# Designing a minibinder against a serine/threonine-protein phosphatase

## The target and its site

The target is a serine/threonine-protein phosphatase from a bilaterian animal, an enzyme that removes phosphate groups from proteins.

Target sequence: MADGELNVDSLITRLLEVRGCRPGKIVQMTEAEVRGLCIKSREIFLSQPILLELEAPLKICGDIHGQYTDLLRLFEYGGFPPEANYLFLGDYVDRGKQSLETICLLLAYKIKYPENFFLLRGNHECASINRIYGFYDECKRRFNIKLWKTFTDCFNCLPIAAIVDEKIFCCHGGLSPDLQSMEQIRRIMRPTDVPDTGLLCDLLWSDPDKDVQGWGENDRGVSFTFGADVVSKFLNRHDLDLICRAHQILKPSEKKAKYQYGGLNSGRPVTPPRTANPPKKR

Starting binder, 65 residues: MKITTAIVLKIGGVEIVLGVEETDDIEKAKKLSEKADKLRKELEKKDSIDYEEVEKKFEEIKEEV

The target's site includes a strand (Leu58 to Cys61), a helical face (Arg73 to Tyr77) and an extended stretch around Ile249. All structures here are computed, as is every judgment that a change strengthens, weakens or preserves binding.

Each trial makes substitutions in the parent sequence, the best binder design so far.

## The binder's sheet and helices

Trial 1 makes p.Val20Leu + p.Asp50Lys. The starting binder cannot be placed reliably on the target, so neither old residue has known partners. The variant is predicted to be neither stronger nor weaker. Its placement is equally uncertain, leaving no contacts to interpret.

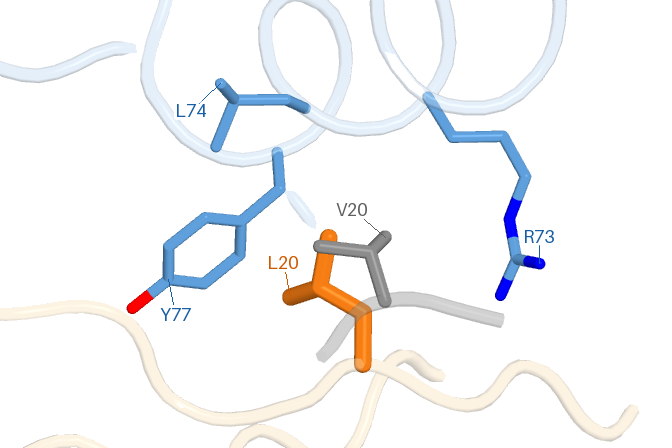
The p.Val20Leu substitution near target Arg73, Leu74 and Tyr77, with the old side chain gray, the new one orange and target residues blue. In every panel, a dashed line is a polar contact in that particular model; the discussion ignores those that don't recur across predictions.

Trial 2 makes p.Thr4Ile + p.Lys46Leu, in the first strand and a loop, again without known partners. The predicted effect is to improve binding, and both are carried forward. A defined complex emerges: Ile4 rests against target Glu76 and Tyr77, and the Leu46 backbone hydrogen-bonds to target Lys251. A more hydrophobic residue beside the aromatic ring plausibly helps, but neither substitution is tested alone.

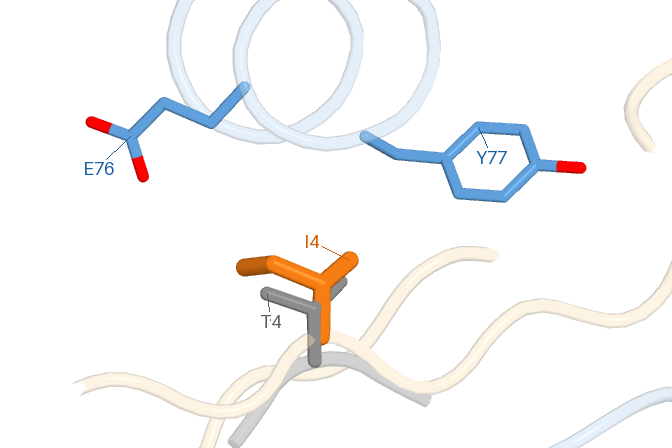
The p.Thr4Ile substitution beside target Glu76 and Tyr77.

Trial 3 makes p.Tyr51Ile. The binder's tyrosine lies along target Ala246 to Ile249 and shares a backbone hydrogen bond with target His247. The variant is predicted to bind about as well, so the parent stays. The binder shifts, Ile51 only grazes target Arg245, and binder Leu43 meets target Tyr261. The rearrangement may compensate for the missing ring.

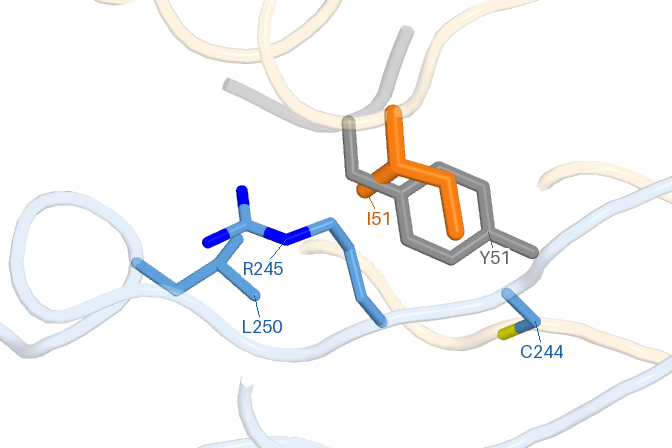
The p.Tyr51Ile substitution near target Cys244, Arg245 and Leu250, with the old binder superimposed on the new pose.

Trial 4 makes p.Arg40Glu + p.Lys62Tyr, at helical positions with no persistent target contact. Carrying these, the binder is expected to be stronger, and it becomes the parent. The new residues also lack lasting contacts, but the binder repositions: Ile49 meets target Ile249, and Asp50 hydrogen-bonds to target Gln248. The benefit is presumably indirect, through the fold or overall charge.

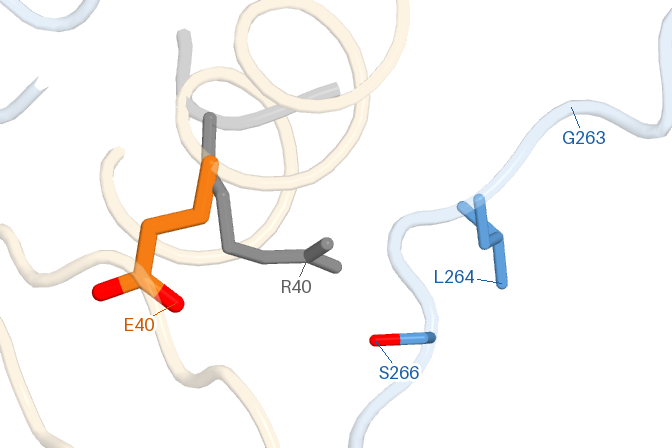
The p.Arg40Glu substitution with target Gly263, Leu264 and Ser266.

Trial 5 builds p.Lys45Arg, at another helical position without a regular partner. Toward the target, it is computed to be neither stronger nor weaker, and it is not kept. Arginine preserves the charge and finds no lasting partner either. The binder moves and loses the Asp50 bond to target Gln248, apparently at little cost.

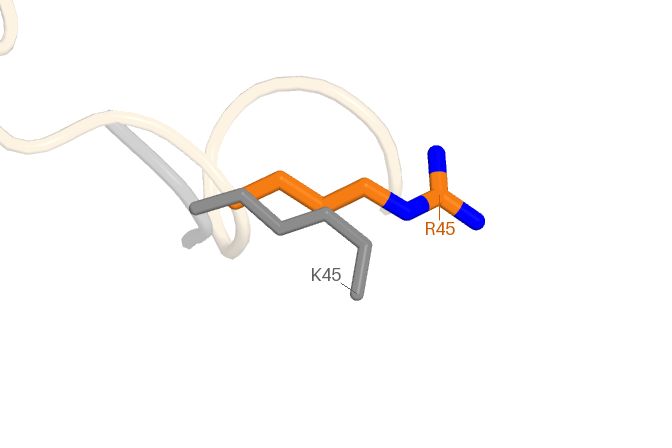
The p.Lys45Arg substitution, with no target residue close enough to draw.

## Around the target's strand and helical face

Trial 6 makes p.Leu9Asn + p.Glu15Gln. Binder Leu9 contacts target Ile249. Binder Glu15 pairs its backbone with target Leu58 and Ile60, forms a salt bridge with target Lys59, and both touches and hydrogen-bonds to target Tyr77. The predicted effect is a large reduction in binding, so the parent stays. The variant has no dependable placement. Making a hydrophobic contact polar could be responsible, as could removing the salt bridge.

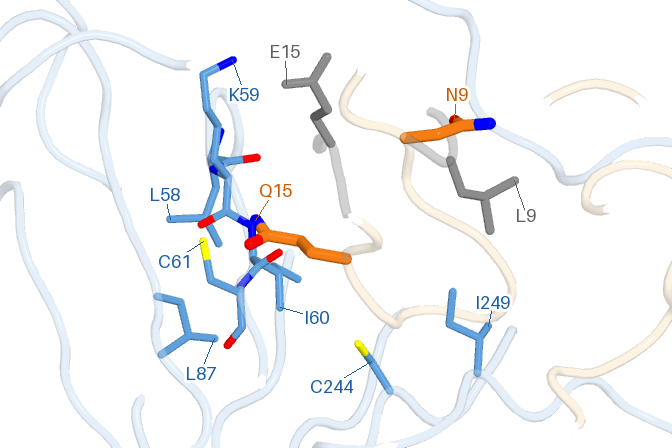
The p.Leu9Asn + p.Glu15Gln variant overlaid on the earlier pose, with target residues including Leu58, Lys59, Ile60 and Ile249.

Trial 7 makes p.Glu15Asp + p.Tyr51Ile. Glu15 has the contacts just described, and Tyr51 now also hydrogen-bonds to the backbone of target Arg245. The variant is modelled to bind about as well and is not adopted. The shorter Asp15 loses target Tyr77 but keeps the strand pairing and salt bridge, while Ile51 keeps the backbone bond to target His247. These retained bonds may matter more than side-chain length.

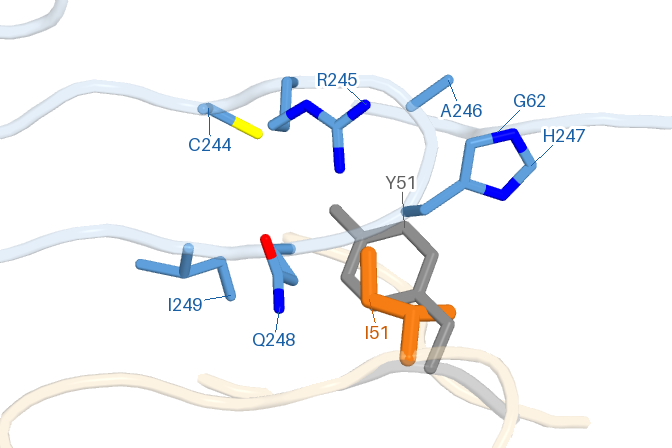
The p.Tyr51Ile substitution with target residues including Arg245, His247, Gln248 and Ile249.

Trial 8 makes p.Ile16Met + p.Glu22Trp. Binder Ile16 nestles against target Ile60, Cys244 and Ile249; binder Glu22 forms a salt bridge with target Arg73, close to the like-charged target Glu76. Carrying these, the binder is predicted to be much weaker, and both are discarded. No reliable complex remains. Flexible methionine may fit less well than branched isoleucine, and tryptophan trades an ion pair for bulk, but their effects cannot be separated.

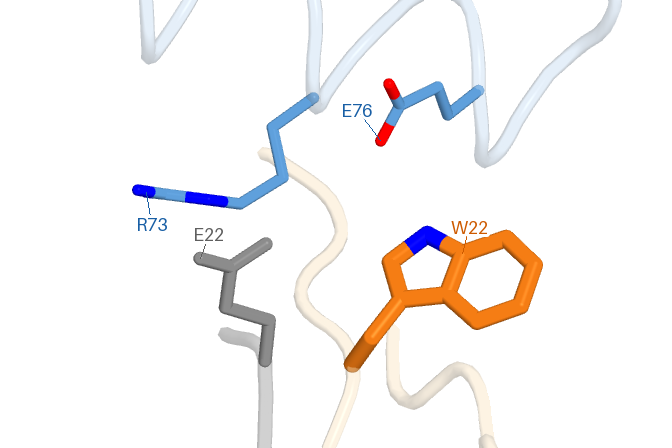
The p.Glu22Trp substitution near target Arg73 and Glu76, with the variant overlaid on the earlier pose.

Trial 9 builds p.Ile4Lys + p.Gly13Ala. Binder Ile4 touches target Tyr77, and the Gly13 backbone bonds to that of target Leu58. The variant is the weaker binder in the prediction, so the parent stays. Lys4 leaves the ring for a salt bridge with target Glu76, while binder Lys2 loses its own, so one ion pair merely replaces another. Ala13 keeps the backbone bond and touches target Pro57, but may strain a loop suited to glycine.

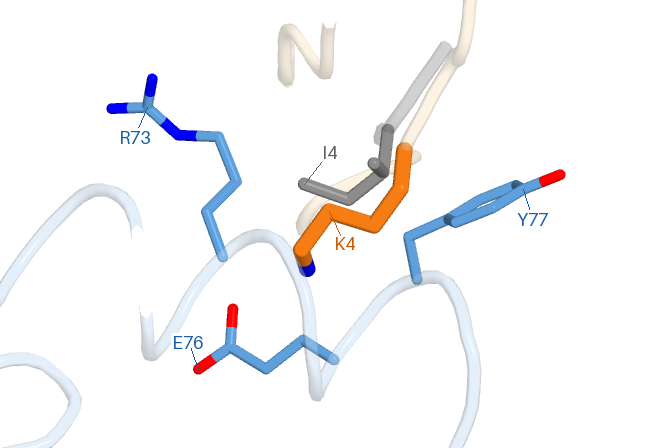
The p.Ile4Lys substitution with target Arg73, Glu76 and Tyr77.

## The flanks at target Lys251 and Tyr77

Trial 10 makes p.Leu43Asp + p.Leu46Arg. Binder Leu43 brushes target Lys251, to which the Leu46 backbone hydrogen-bonds. The computed effect is to reduce binding sharply, and neither is kept. The binder's position becomes uncertain. The old contacts explain little; charges in place of these leucines may disturb the binder's own packing.

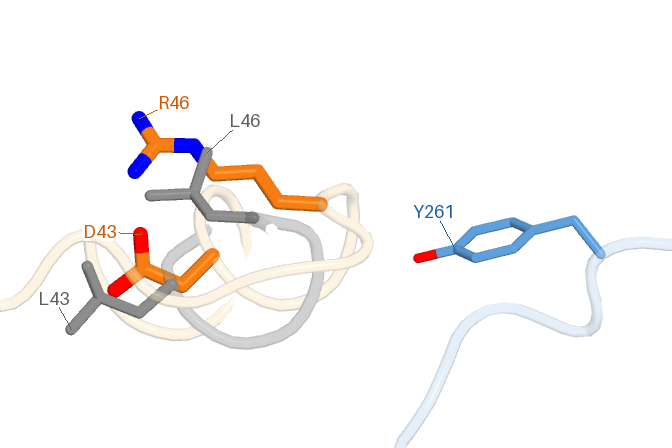
The p.Leu43Asp + p.Leu46Arg variant overlaid on the earlier pose, near target Tyr261.

Trial 11 makes p.Ala6Asn, where the binder's methyl group sits against target Tyr77. The variant is predicted to bind worse and is set aside. Asn6 still touches the ring, but the binder shifts, separating Lys2 from target Glu76 and Val17 from target Leu74. Asparagine may be too large or too polar here.

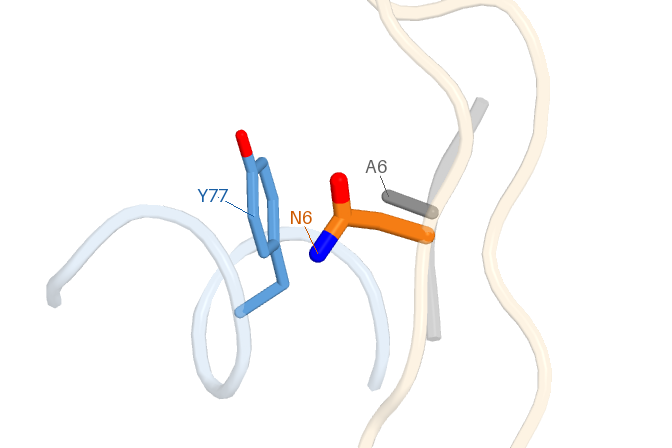
The p.Ala6Asn substitution beside target Tyr77.

Trial 12 makes p.Ala6Met at that same contact with target Tyr77. Carrying it, the binder is expected to be weaker, so alanine stays. Met6 touches the ring, but the binder moves and both Val8 and Glu15 lose contacts there, despite a new bond from binder Ser48 to target Gln248. Since polar and hydrophobic replacements both fall short, size is the likelier constraint.

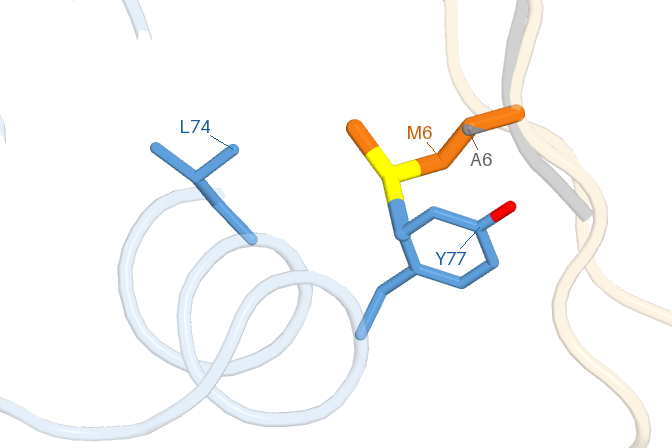
The p.Ala6Met substitution with target Leu74 and Tyr77.

## The extended stretch and the binder's second strand

Trial 13 builds p.Leu9Tyr, replacing the leucine against target Ile249. It is predicted to be by far the stronger binder and becomes the parent. Tyr9 keeps that contact and adds a hydrogen bond to target Lys251; the binder also shifts, bringing Asp47 to target Glu254. Tyrosine probably suits this spot by combining a hydrophobic ring with a polar tip, and this substitution is tested alone.

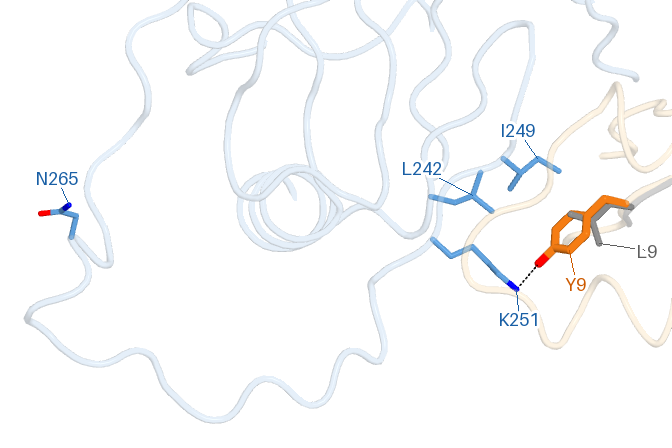
The p.Leu9Tyr substitution with target Leu242, Ile249, Lys251 and Asn265.

Trial 14 makes p.Val14Gly + p.Asp47Glu. Binder Val14 contacts target Ile60 and Ile168. Binder Asp47 pairs its backbone with target Lys251, touches target Ser253 and Glu254, and hydrogen-bonds to the latter's backbone. The predicted effect is to reduce binding greatly, so the parent stays. Gly14 only skims target Ala56 and Leu58, binder Gly13 loses its backbone bond, and Glu47 retains just the pairing with target Lys251. Emptying a hydrophobic contact and loosening the strand is a likely cause, though position 47 may contribute.

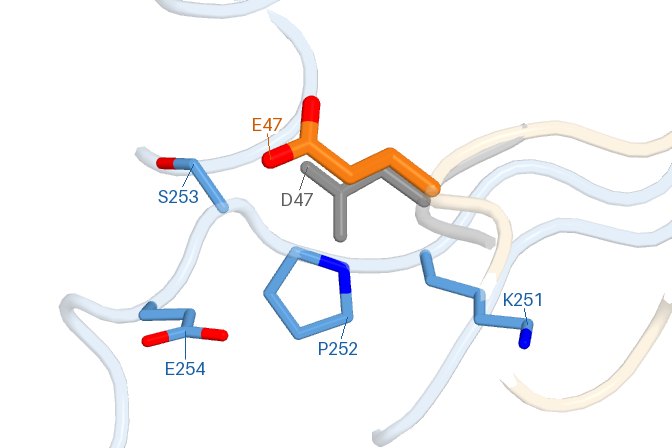
The p.Asp47Glu substitution with target Lys251, Pro252, Ser253 and Glu254.

Trial 15 makes p.Glu44Ser + p.Asp47His. Both old binder residues bond to target Lys251 through their backbones, and Asp47 also reaches target Ser253 and Glu254. The variant is computed to bind worse and is dropped. Both backbone bonds survive, while His47 trades target Glu254 for a hydrogen bond to the backbone of target Pro252. Removing acidic groups near the target's lysine may be costly.

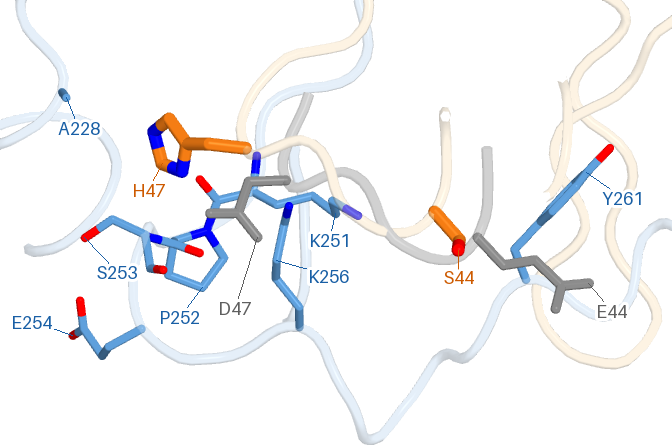
The p.Glu44Ser + p.Asp47His substitutions with target residues including Lys251, Pro252, Ser253 and Glu254.

Trial 16 makes p.Val20Ile + p.Glu21Gln. Binder Val20 lies against target Arg73 and Leu74, while Glu21 has only slight contact with that arginine. Carrying these, the binder is predicted to be stronger, and both are carried forward. Ile20 keeps the same partners, Gln21 has no consistent one, and binder Asp47 no longer leans against target Glu254. Isoleucine may fill the space better, but the contacts do not settle which substitution helps.

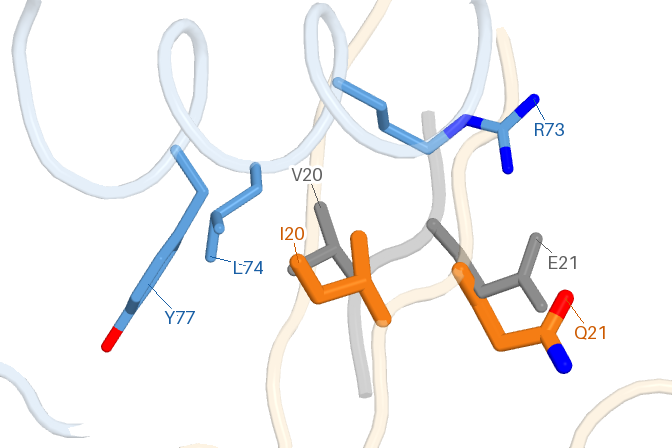
The p.Val20Ile + p.Glu21Gln substitutions near target Arg73, Leu74 and Tyr77.

Trial 17 builds p.Gly13Leu + p.Asp47Trp, at binder residues whose backbones pair with target Leu58 and Lys251, respectively. The variant is the weaker binder in the model, so the parent stays. Both pairings persist, Leu13 touches target Pro57 and Trp47 reaches target Ala228, but binder Asp50 loses its bond to target Gln248. These loops may accommodate bulk poorly, although neither position is ever varied alone.

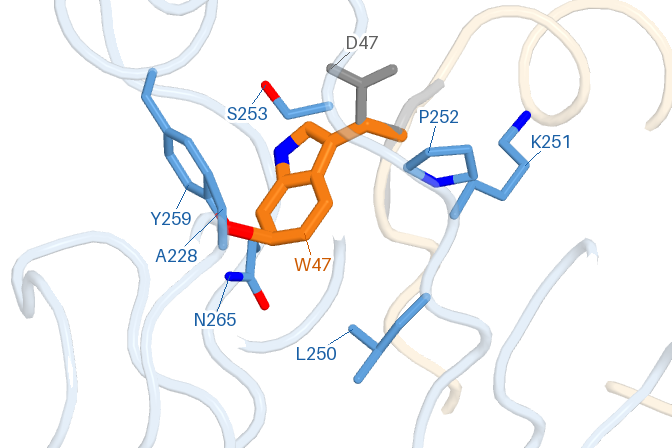
The p.Asp47Trp substitution with target residues including Ala228, Lys251, Pro252 and Ser253.

## The whole interface

The best design is the trial 16 variant, carrying p.Thr4Ile + p.Leu9Tyr + p.Val20Ile + p.Glu21Gln + p.Arg40Glu + p.Lys46Leu + p.Lys62Tyr. It has a confidently modelled interface and is predicted to bind far better than the start.

Final binder: MKIITAIVYKIGGVEIVLGIQETDDIEKAKKLSEKADKLEKELEKLDSIDYEEVEKKFEEIYEEV

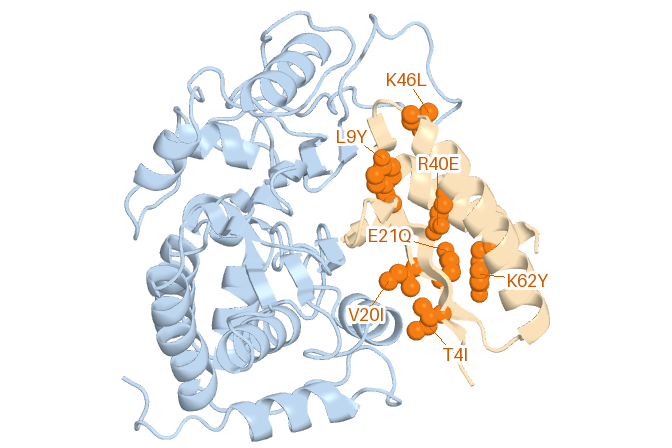
The final complex, with the target pale blue, the binder pale orange and side chains that differ from the start as orange spheres.

The predictions favor a binder that pairs backbones with the target in two places: binder residues 13, 15 and 17 along target Leu58 and Ile60, and binder residues 47, 49 and 51 along target His247 to Lys251. They favor branched hydrophobic residues at binder positions 14 and 16 against target Ile60 and its neighbors, and at 4 and 20 against the helical face. Acids at binder positions 15 and 22 complement target Lys59 and Arg73, while position 51 accepts tyrosine or isoleucine.

The clearest preferences, each tested alone, are binder Tyr9 spanning target Ile249 and Lys251, and the small binder Ala6 against target Tyr77. The predictions argue against enlarging position 6 and, less certainly because those substitutions come in pairs, against stripping hydrophobic side chains from 9 or 14, placing charges at 4, 43 or 46, or replacing the binder's Gly13 or Asp47 with larger residues.